Target, a helix-turn-helix domain-containing protein from Streptomyces (possibly a single domain of it): MTEVARSPLGPAGNNVRRNIRRLREQRRWSYRDMEERLARAGRAIPVVALSAIDAGERHVDVDDLVALAAAFGLTPGELLEPPADCETCHGAPPPGFMCMECETSGGRNAPTSVRDMR

Starting binder, a nanobody (VHH) of 112 residues: EVQLVESGGGLVQAGGSLRLSCVASGIGANTDHMAWYRQPPGNERDWVATIVEGYTLYADSVKGRFTVSRDNAKNTLYLQMNSLEPEDTATYYCWDILGDIWGQGTLVTVSS

The two are predicted to dock like this:
């Protein structure tokens, strides 16, 4: 039985993985928090899959990328860029802010869905 | 403060088409991170489509029939609805994802 070999992450895939980890940790979001925000953007990514993305075990496809950009309030391009190596913000300004030194955007939190939709 | 106003709803026969508009206004208004939702009578709001800078996602139930577009000069988001079906009957809302701001809604009724 032959299975398709899992491709290693390239530089772009690793940039996205590192940016997602950085943003989630700074915002202190659980994987469940991410799942809920992604569902509101129309593309739920289950907790198990989000954990696998963080570990480098699952790739982020382009539709995942759009939903992640929506959840963090960034563009897909911003998620693809290498994390900034900035002495001021360390690539992680707070949500709603942009670092004045390196111009990295902190994005913004998308709201959770259940209570706000009623 | 940002405000969203939907328009273009109405009564249409099954198989017909309708274009909804969502105008964003106020200081800081833009249409960069937006979504369309709909609420069928007596039901919860359902996701229809999301747009981030021009990249789009669609619910499976509308894929191929609905198209989201933007006019940046007018800060307006559009939803083109083709091949409408009675199950598309709902109040349609645009949602500013980052600001968590909803419009008032516009009613679409699709008769069989």
């Amino acid at each position: 039985m032959t299975e398709v070999a899992r491709s290693p992450l390239g530089p772009a895939g690793n940039n996205v993985r590192r940016n997602i980890r950085r943003l989630r940790e700074q915002r202190r979001w659980s994987y469940r928090d991410m799942e809920e925000r992604l569902a509101r953007a129309g593309r739920a990514i289950p907790v198990v899959a989000l954990s696998a993305i963080d570990a480098g075990e699952r790739h982020v496809d382009v539709d995942d990328l759009v939903a992640l950009a929506a959840a963090f309030g960034l563009t897909p391009g911003e998620l693809l860029e290498p994390p900034a190596d900035c002495e001021t913000c360390h690539g992680a300004p707070p949500p709603g802010f942009m670092c004045m030194e390196c111009e990295t955007s902190g994005g913004r939190n998308a709201p959770t869905s259940v209570r706000d939709m009623r | 403060e940002v405000q969203l106003v939907e328009s273009g709803g109405g009564l249409v026969q099954a198989g017909g088409s309708l274009r909804l508009s969502c105008v964003a206004s106020g200081i800081g208004a833009n249409t960069d991170h937006m979504a369309w939702y709909r609420q069928p009578p007596g039901n919860e709001r359902d996701w229809v489509a999301t747009i981030v800078e021009g990249y789009t996602l669609y619910a499976d139930s509308v894929k191929g029939r609905f198209t989201v577009s933007r006019d940046n000069a007018k800060n307006t988001l559009y939803l083109q609805m083709n091949s409408l079906e009675p199950e598309d009957t709902a109040t349609y809302y645009c949602w500013d994802i980052l600001g968590d701001i909803w419009g008032q809604g516009t009613l679409v009724t699709v008769s069989s």

The site combines two helical stretches of the target, around R40 and A41 and from D63 to A70, with the neighbouring loop residues G42 and G73 to T75. The binder's CDR2 lies against the second stretch, while its framework residues Y37 and W47 meet target R40 to G42. CDR3 and other framework residues also reach the target's C-terminal end, at R108, P111, M117 and R118. Numbering runs sequentially along each chain and follows no antibody scheme.

All structures and outcomes here are computed predictions, with no experimental test behind them. Each variant is compared with the parent, the best design up to that point, and substitutions always refer to the binder.

L57→A lowers predicted affinity sharply. In the parent, this CDR2 leucine rests against target D63, V66 and A67, along one face of a helix. The alanine variant cannot be placed reliably on the target. A lone methyl group probably falls short of the surface that leucine covers.

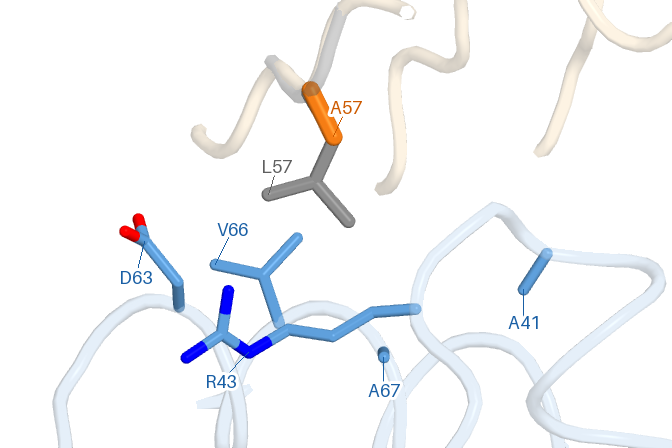
L57→A overlaid on the parent's pose near target D63, V66 and A67, with the old side chain in gray, the new one in orange and target residues in blue. These views use one predicted model apiece and draw its polar contacts as dashes; some don't hold up in repeat predictions, and the text doesn't count them.

V52→K scores far below the parent. V52, also in CDR2, sits against target V66 and A70, and with lysine the docking becomes uncertain. Neither of those nonpolar neighbours can offset a charge, so a long, charged side chain is plausibly a poor fit for this spot.

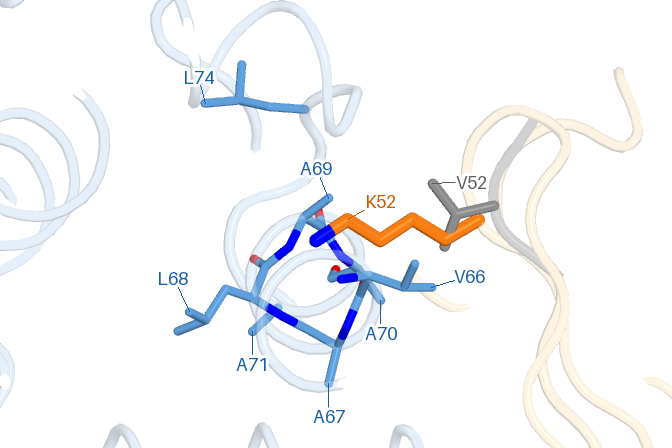
V52→K overlaid on the parent's pose, beside target V66, A67, A69 and A70.

With H33→W/V52→L, predicted affinity decreases steeply. The parent's H33, in CDR1, touches target G73 and hydrogen bonds to the backbone of L74, while V52 covers V66 and A70. No dependable complex emerges for the variant. Both substitutions add bulk where the binder already meets the target, so crowding is possible, but their effects cannot be separated.

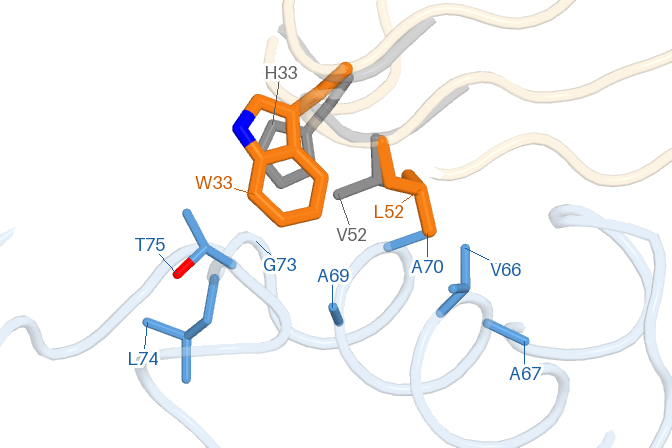
H33→W/V52→L overlaid on the parent's pose, with target V66, A70, G73 and L74.

T50→L brings a large decrease in predicted affinity. This CDR2 threonine hydrogen bonds to the backbone of target A41. Leucine is larger and has no hydroxyl, and the variant finds no convincing position on the target. The likely cost is a backbone polar group left without its partner, perhaps along with a clash.

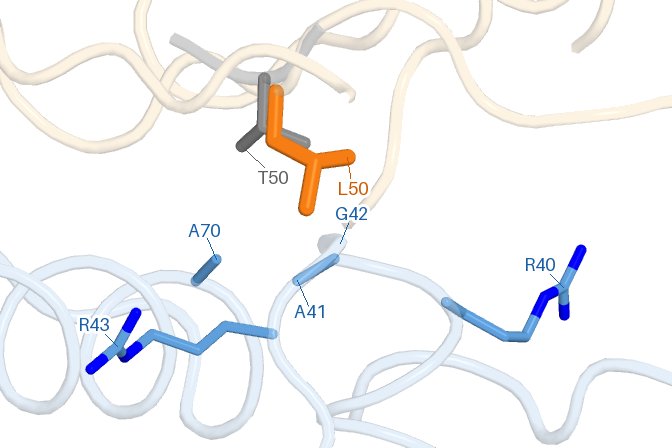
T50→L overlaid on the parent's pose, next to target R40, A41 and G42.

W95→Y scores above the parent. The CDR3 tryptophan lies against target R40 and P111, whereas tyrosine keeps only R40, and the binder shifts on the target. Binder H33 now touches A70, Y37 gains a hydrogen bond to the backbone of A39, and W47 gains one to the backbone of A41. At the target's C-terminal end, binder D100 leaves P111, and R45 and W102 leave M117. The smaller ring seems to let the binder settle closer to the helices, which apparently outweighs the contacts given up. This variant becomes the parent.

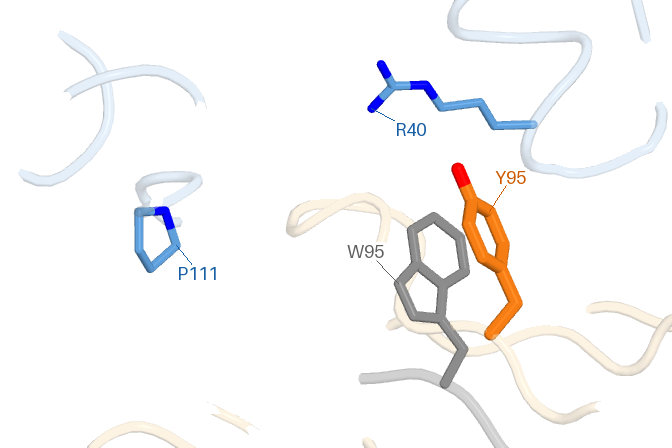
W95→Y with target R40 and P111.

A35→S/V52→L falls far below the new parent. Binder A35, in CDR1, only grazes target R40, and V52 still lies against V66 and A70. The variant's placement is too uncertain to read new contacts from. V52→L has now appeared in two strongly unfavorable pairs, which casts suspicion on it, although it has not been tried alone and the serine may also contribute.

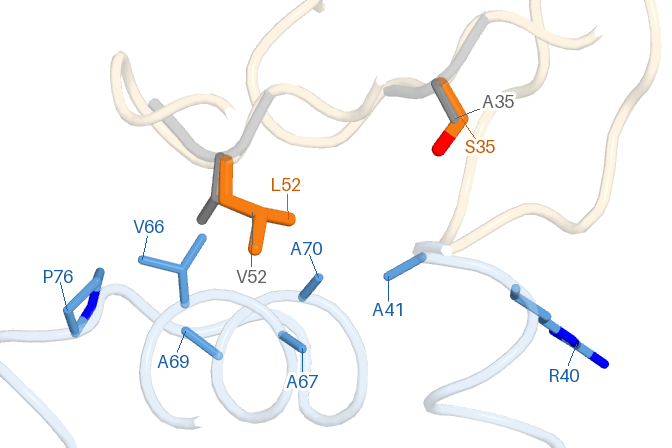
A35→S/V52→L overlaid on the parent's pose, near target R40, A41, V66 and A70.

For T50→Y, predicted affinity drops heavily. In this parent, T50 both touches target A41 and hydrogen bonds to its backbone. Tyrosine offers a hydroxyl too, but at the far end of a rigid ring, and no reliable binding geometry is found. Taken with the leucine result, this suggests that the position needs a small side chain with its polar group close to the main chain.

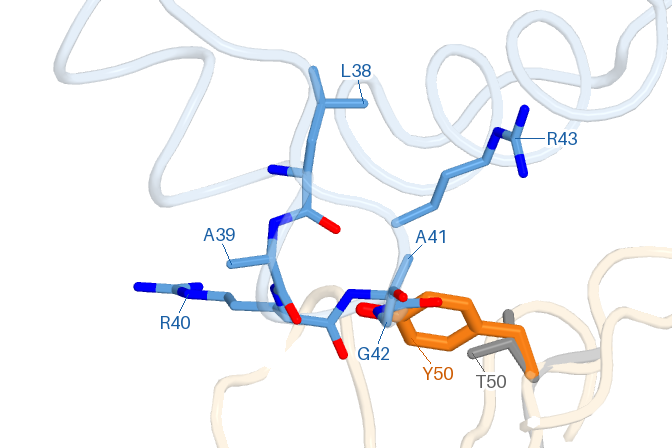
T50→Y overlaid on the parent's pose, beside target A39, R40, A41 and G42.

L98→V increases predicted affinity. The CDR3 leucine touches target G73, whereas valine lies against the loop residues R108 and N109. Its neighbour in the binder, I97, also gains contact with target A70. A shorter, β-branched side chain may seat CDR3 a little differently, letting I97 reach the helix. V98 is carried forward alongside Y95.

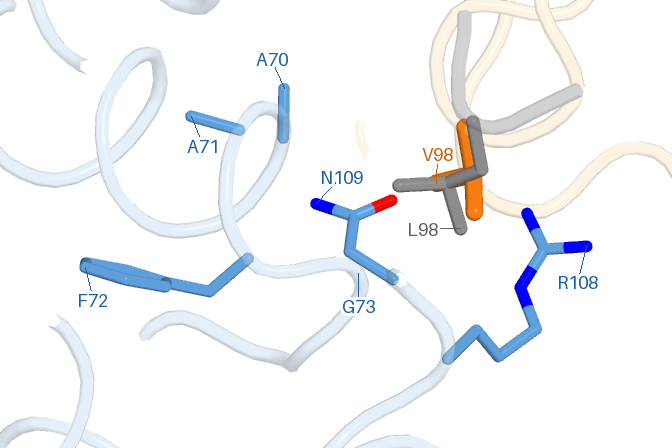
L98→V with target A70, G73, R108 and N109.

D100→V scores much lower than the parent. By this stage the CDR3 aspartate sits against target R40 and forms a salt bridge with it. Valine is similar in size but cannot pair with a positive charge, and the complex is no longer predicted with confidence. Loss of the salt bridge is the simplest explanation.

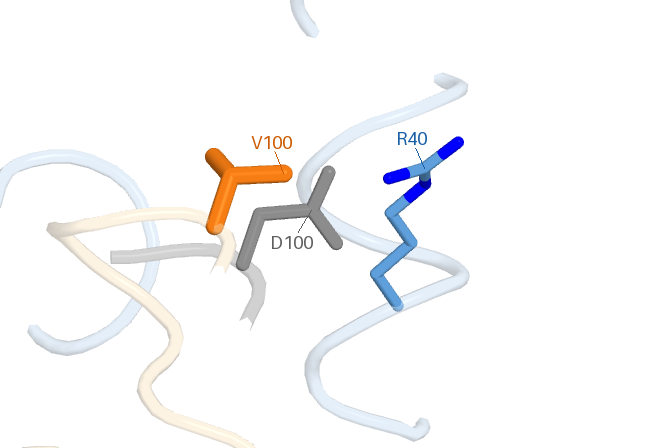
D100→V beside target R40.

Predicted affinity decreases greatly with I97→Y. The parent's isoleucine, in CDR3, bridges the two helical stretches by touching target R40, A41 and A70, and its backbone hydrogen bonds to R40. The tyrosine variant has no well-defined pose. A long, flat ring probably cannot fit between these residues without displacing the backbone that makes that bond.

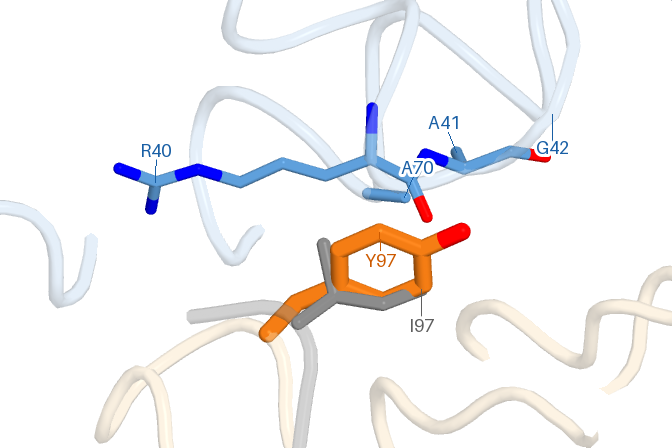
I97→Y overlaid on the parent's pose, among target R40, A41, G42 and A70.

D32→N leaves predicted affinity essentially unchanged. Neither aspartate nor asparagine at this CDR1 position stays in contact with the target, so removing the charge seems to matter little. The parent keeps D32.

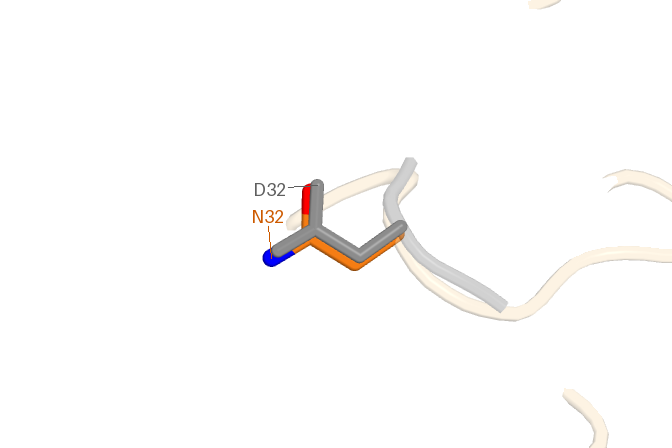
D32→N, with no target residue near enough to be shown.

I97→R ranks far below the parent. Where isoleucine fits against target R40, A41 and A70, arginine yields no trustworthy arrangement of the two proteins. It would bring a positive charge close to R40 and a polar group up against two alanines. Since uncharged tyrosine also fares badly, repulsion is unlikely to be the whole story, and a compact nonpolar shape appears to matter.

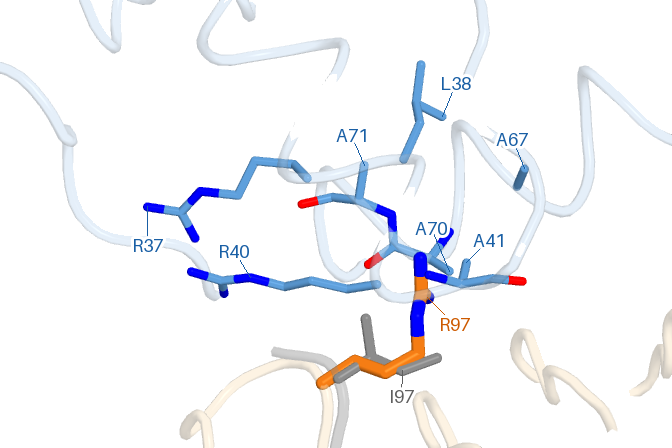
I97→R overlaid on the parent's pose, near target R37, R40, A41 and A70.

D100→G cuts predicted affinity by a wide margin. Glycine removes the side chain that touches target R40 and pairs with its charge, and the binder's position again becomes uncertain. Extra flexibility in CDR3 could play a part. Valine and glycine differ greatly in bulk and flexibility, however, so the missing carboxylate is the likelier common cause.

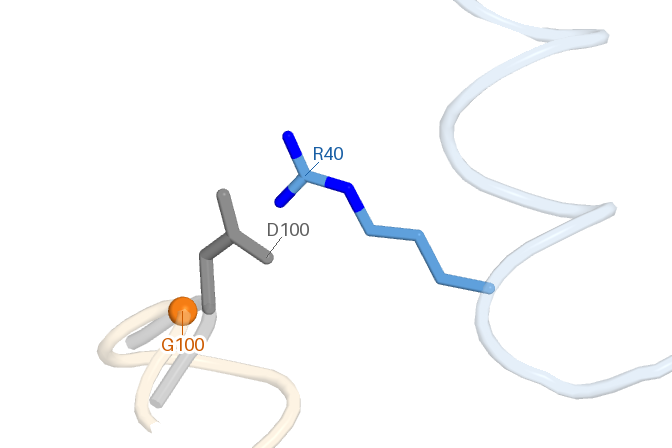
D100→G overlaid on the parent's pose, beside target R40.

With E53→Y/G54→E, predicted affinity increases. In CDR2, tyrosine at 53 lies against target T75 just as glutamate does, and position 54 has no lasting contact with the target either before or after. The ring may cover T75 more fully, or replacing glycine may stiffen the loop. The contacts do not account for the gain, and neither substitution is tested alone. Both join the parent.

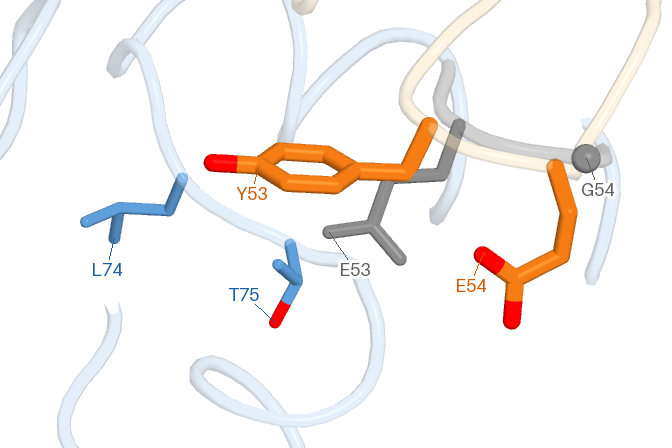
E53→Y/G54→E near target L74 and T75.

L57→S produces a steep decrease in predicted affinity. Leucine's contacts with target D63, V66 and A67 disappear, and serine makes no persistent ones of its own. Over in CDR3, binder I97 also loses its backbone hydrogen bond to R40. As with alanine, the side chain is probably too short to reach the helix, and the loss appears to loosen other parts of the interface.

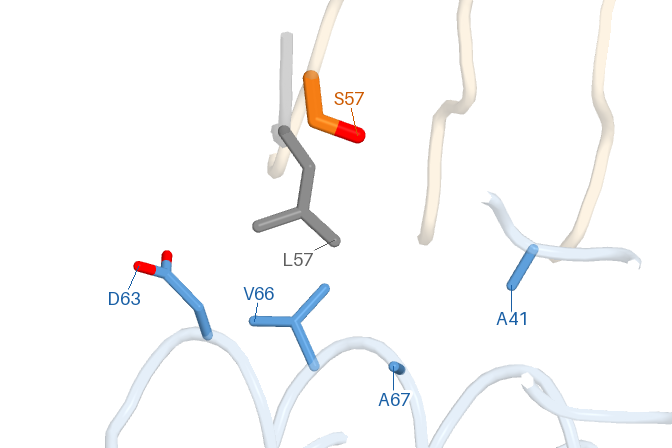
L57→S with target A41, D63, V66 and A67.

L57→Y scores below the parent, though the drop is smaller than with serine. Tyrosine keeps target V66 but gives up D63 and A67, reaching instead to A41 and G42 and hydrogen bonding to the A41 backbone. Meanwhile binder Y37 and W47 lose their hydrogen bonds to the backbone of A39 and A41, respectively, and T50 no longer rests against A41. The ring seems to win its new contacts at the expense of existing ones. With smaller and larger replacements both scoring lower, leucine looks well matched to the space.

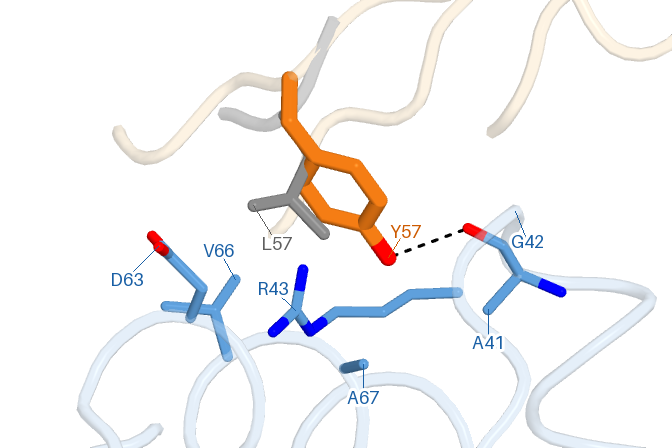
L57→Y with target A41, G42, D63, V66 and A67.

Y95→W, which restores the starting residue, decreases predicted affinity. Both rings lie against target R40. With tryptophan, however, binder Y37 and W47 lose their hydrogen bonds to the A39 and A41 backbone, and T50 loses its close fit against A41. These are the same hydrogen bonds that appear with W95→Y, supporting the idea that the smaller ring helps by letting other residues seat properly. Y95 stays.

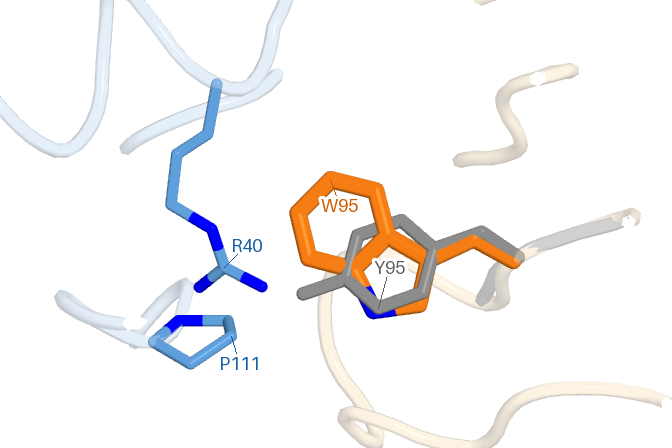
Y95→W near target R40 and P111, with the parent overlaid on the variant's pose.

The best design overall carries E53→Y/G54→E/W95→Y/L98→V. It scores far above the starting nanobody, and its interface is predicted with moderate confidence.

Final sequence: EVQLVESGGGLVQAGGSLRLSCVASGIGANTDHMAWYRQPPGNERDWVATIVYEYTLYADSVKGRFTVSRDNAKNTLYLQMNSLEPEDTATYYCYDIVGDIWGQGTLVTVSS

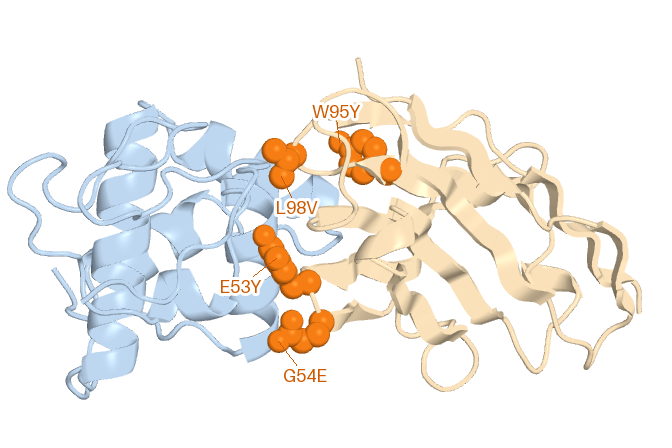
The whole final complex, with the target in pale blue, the binder in pale orange and the side chains that differ from the start as orange spheres.

The predictions favor a binder that fits closely around target A39 to G42 and supplies hydrogen bonds to the backbone there, as Y37, W47 and the small, polar T50 do. Target R40 is best served by an acidic partner at binder position 100, tyrosine in preference to tryptophan at 95, and a compact isoleucine at 97 that also reaches A41 and A70.

On the helix from target D63 to A70, the predictions favor aliphatic side chains of the right size, with valine at binder position 52 and leucine at 57. Around the edge, binder H33 hydrogen bonds to the L74 backbone, Y55 covers V66 and P76, and N30 hydrogen bonds to N109. Valine is preferred to leucine at 98, next to target R108, and Y53 beside T75 is supported only in combination with E54.

The changes to avoid, by these predictions, are larger side chains at 50 or 97, a long positive side chain at 52 or 97, shrinking L57 or swapping it for tyrosine, and removing the charge of D100. Contacts with target P111 and M117 appear expendable when giving them up brings a closer fit around A39 to A41.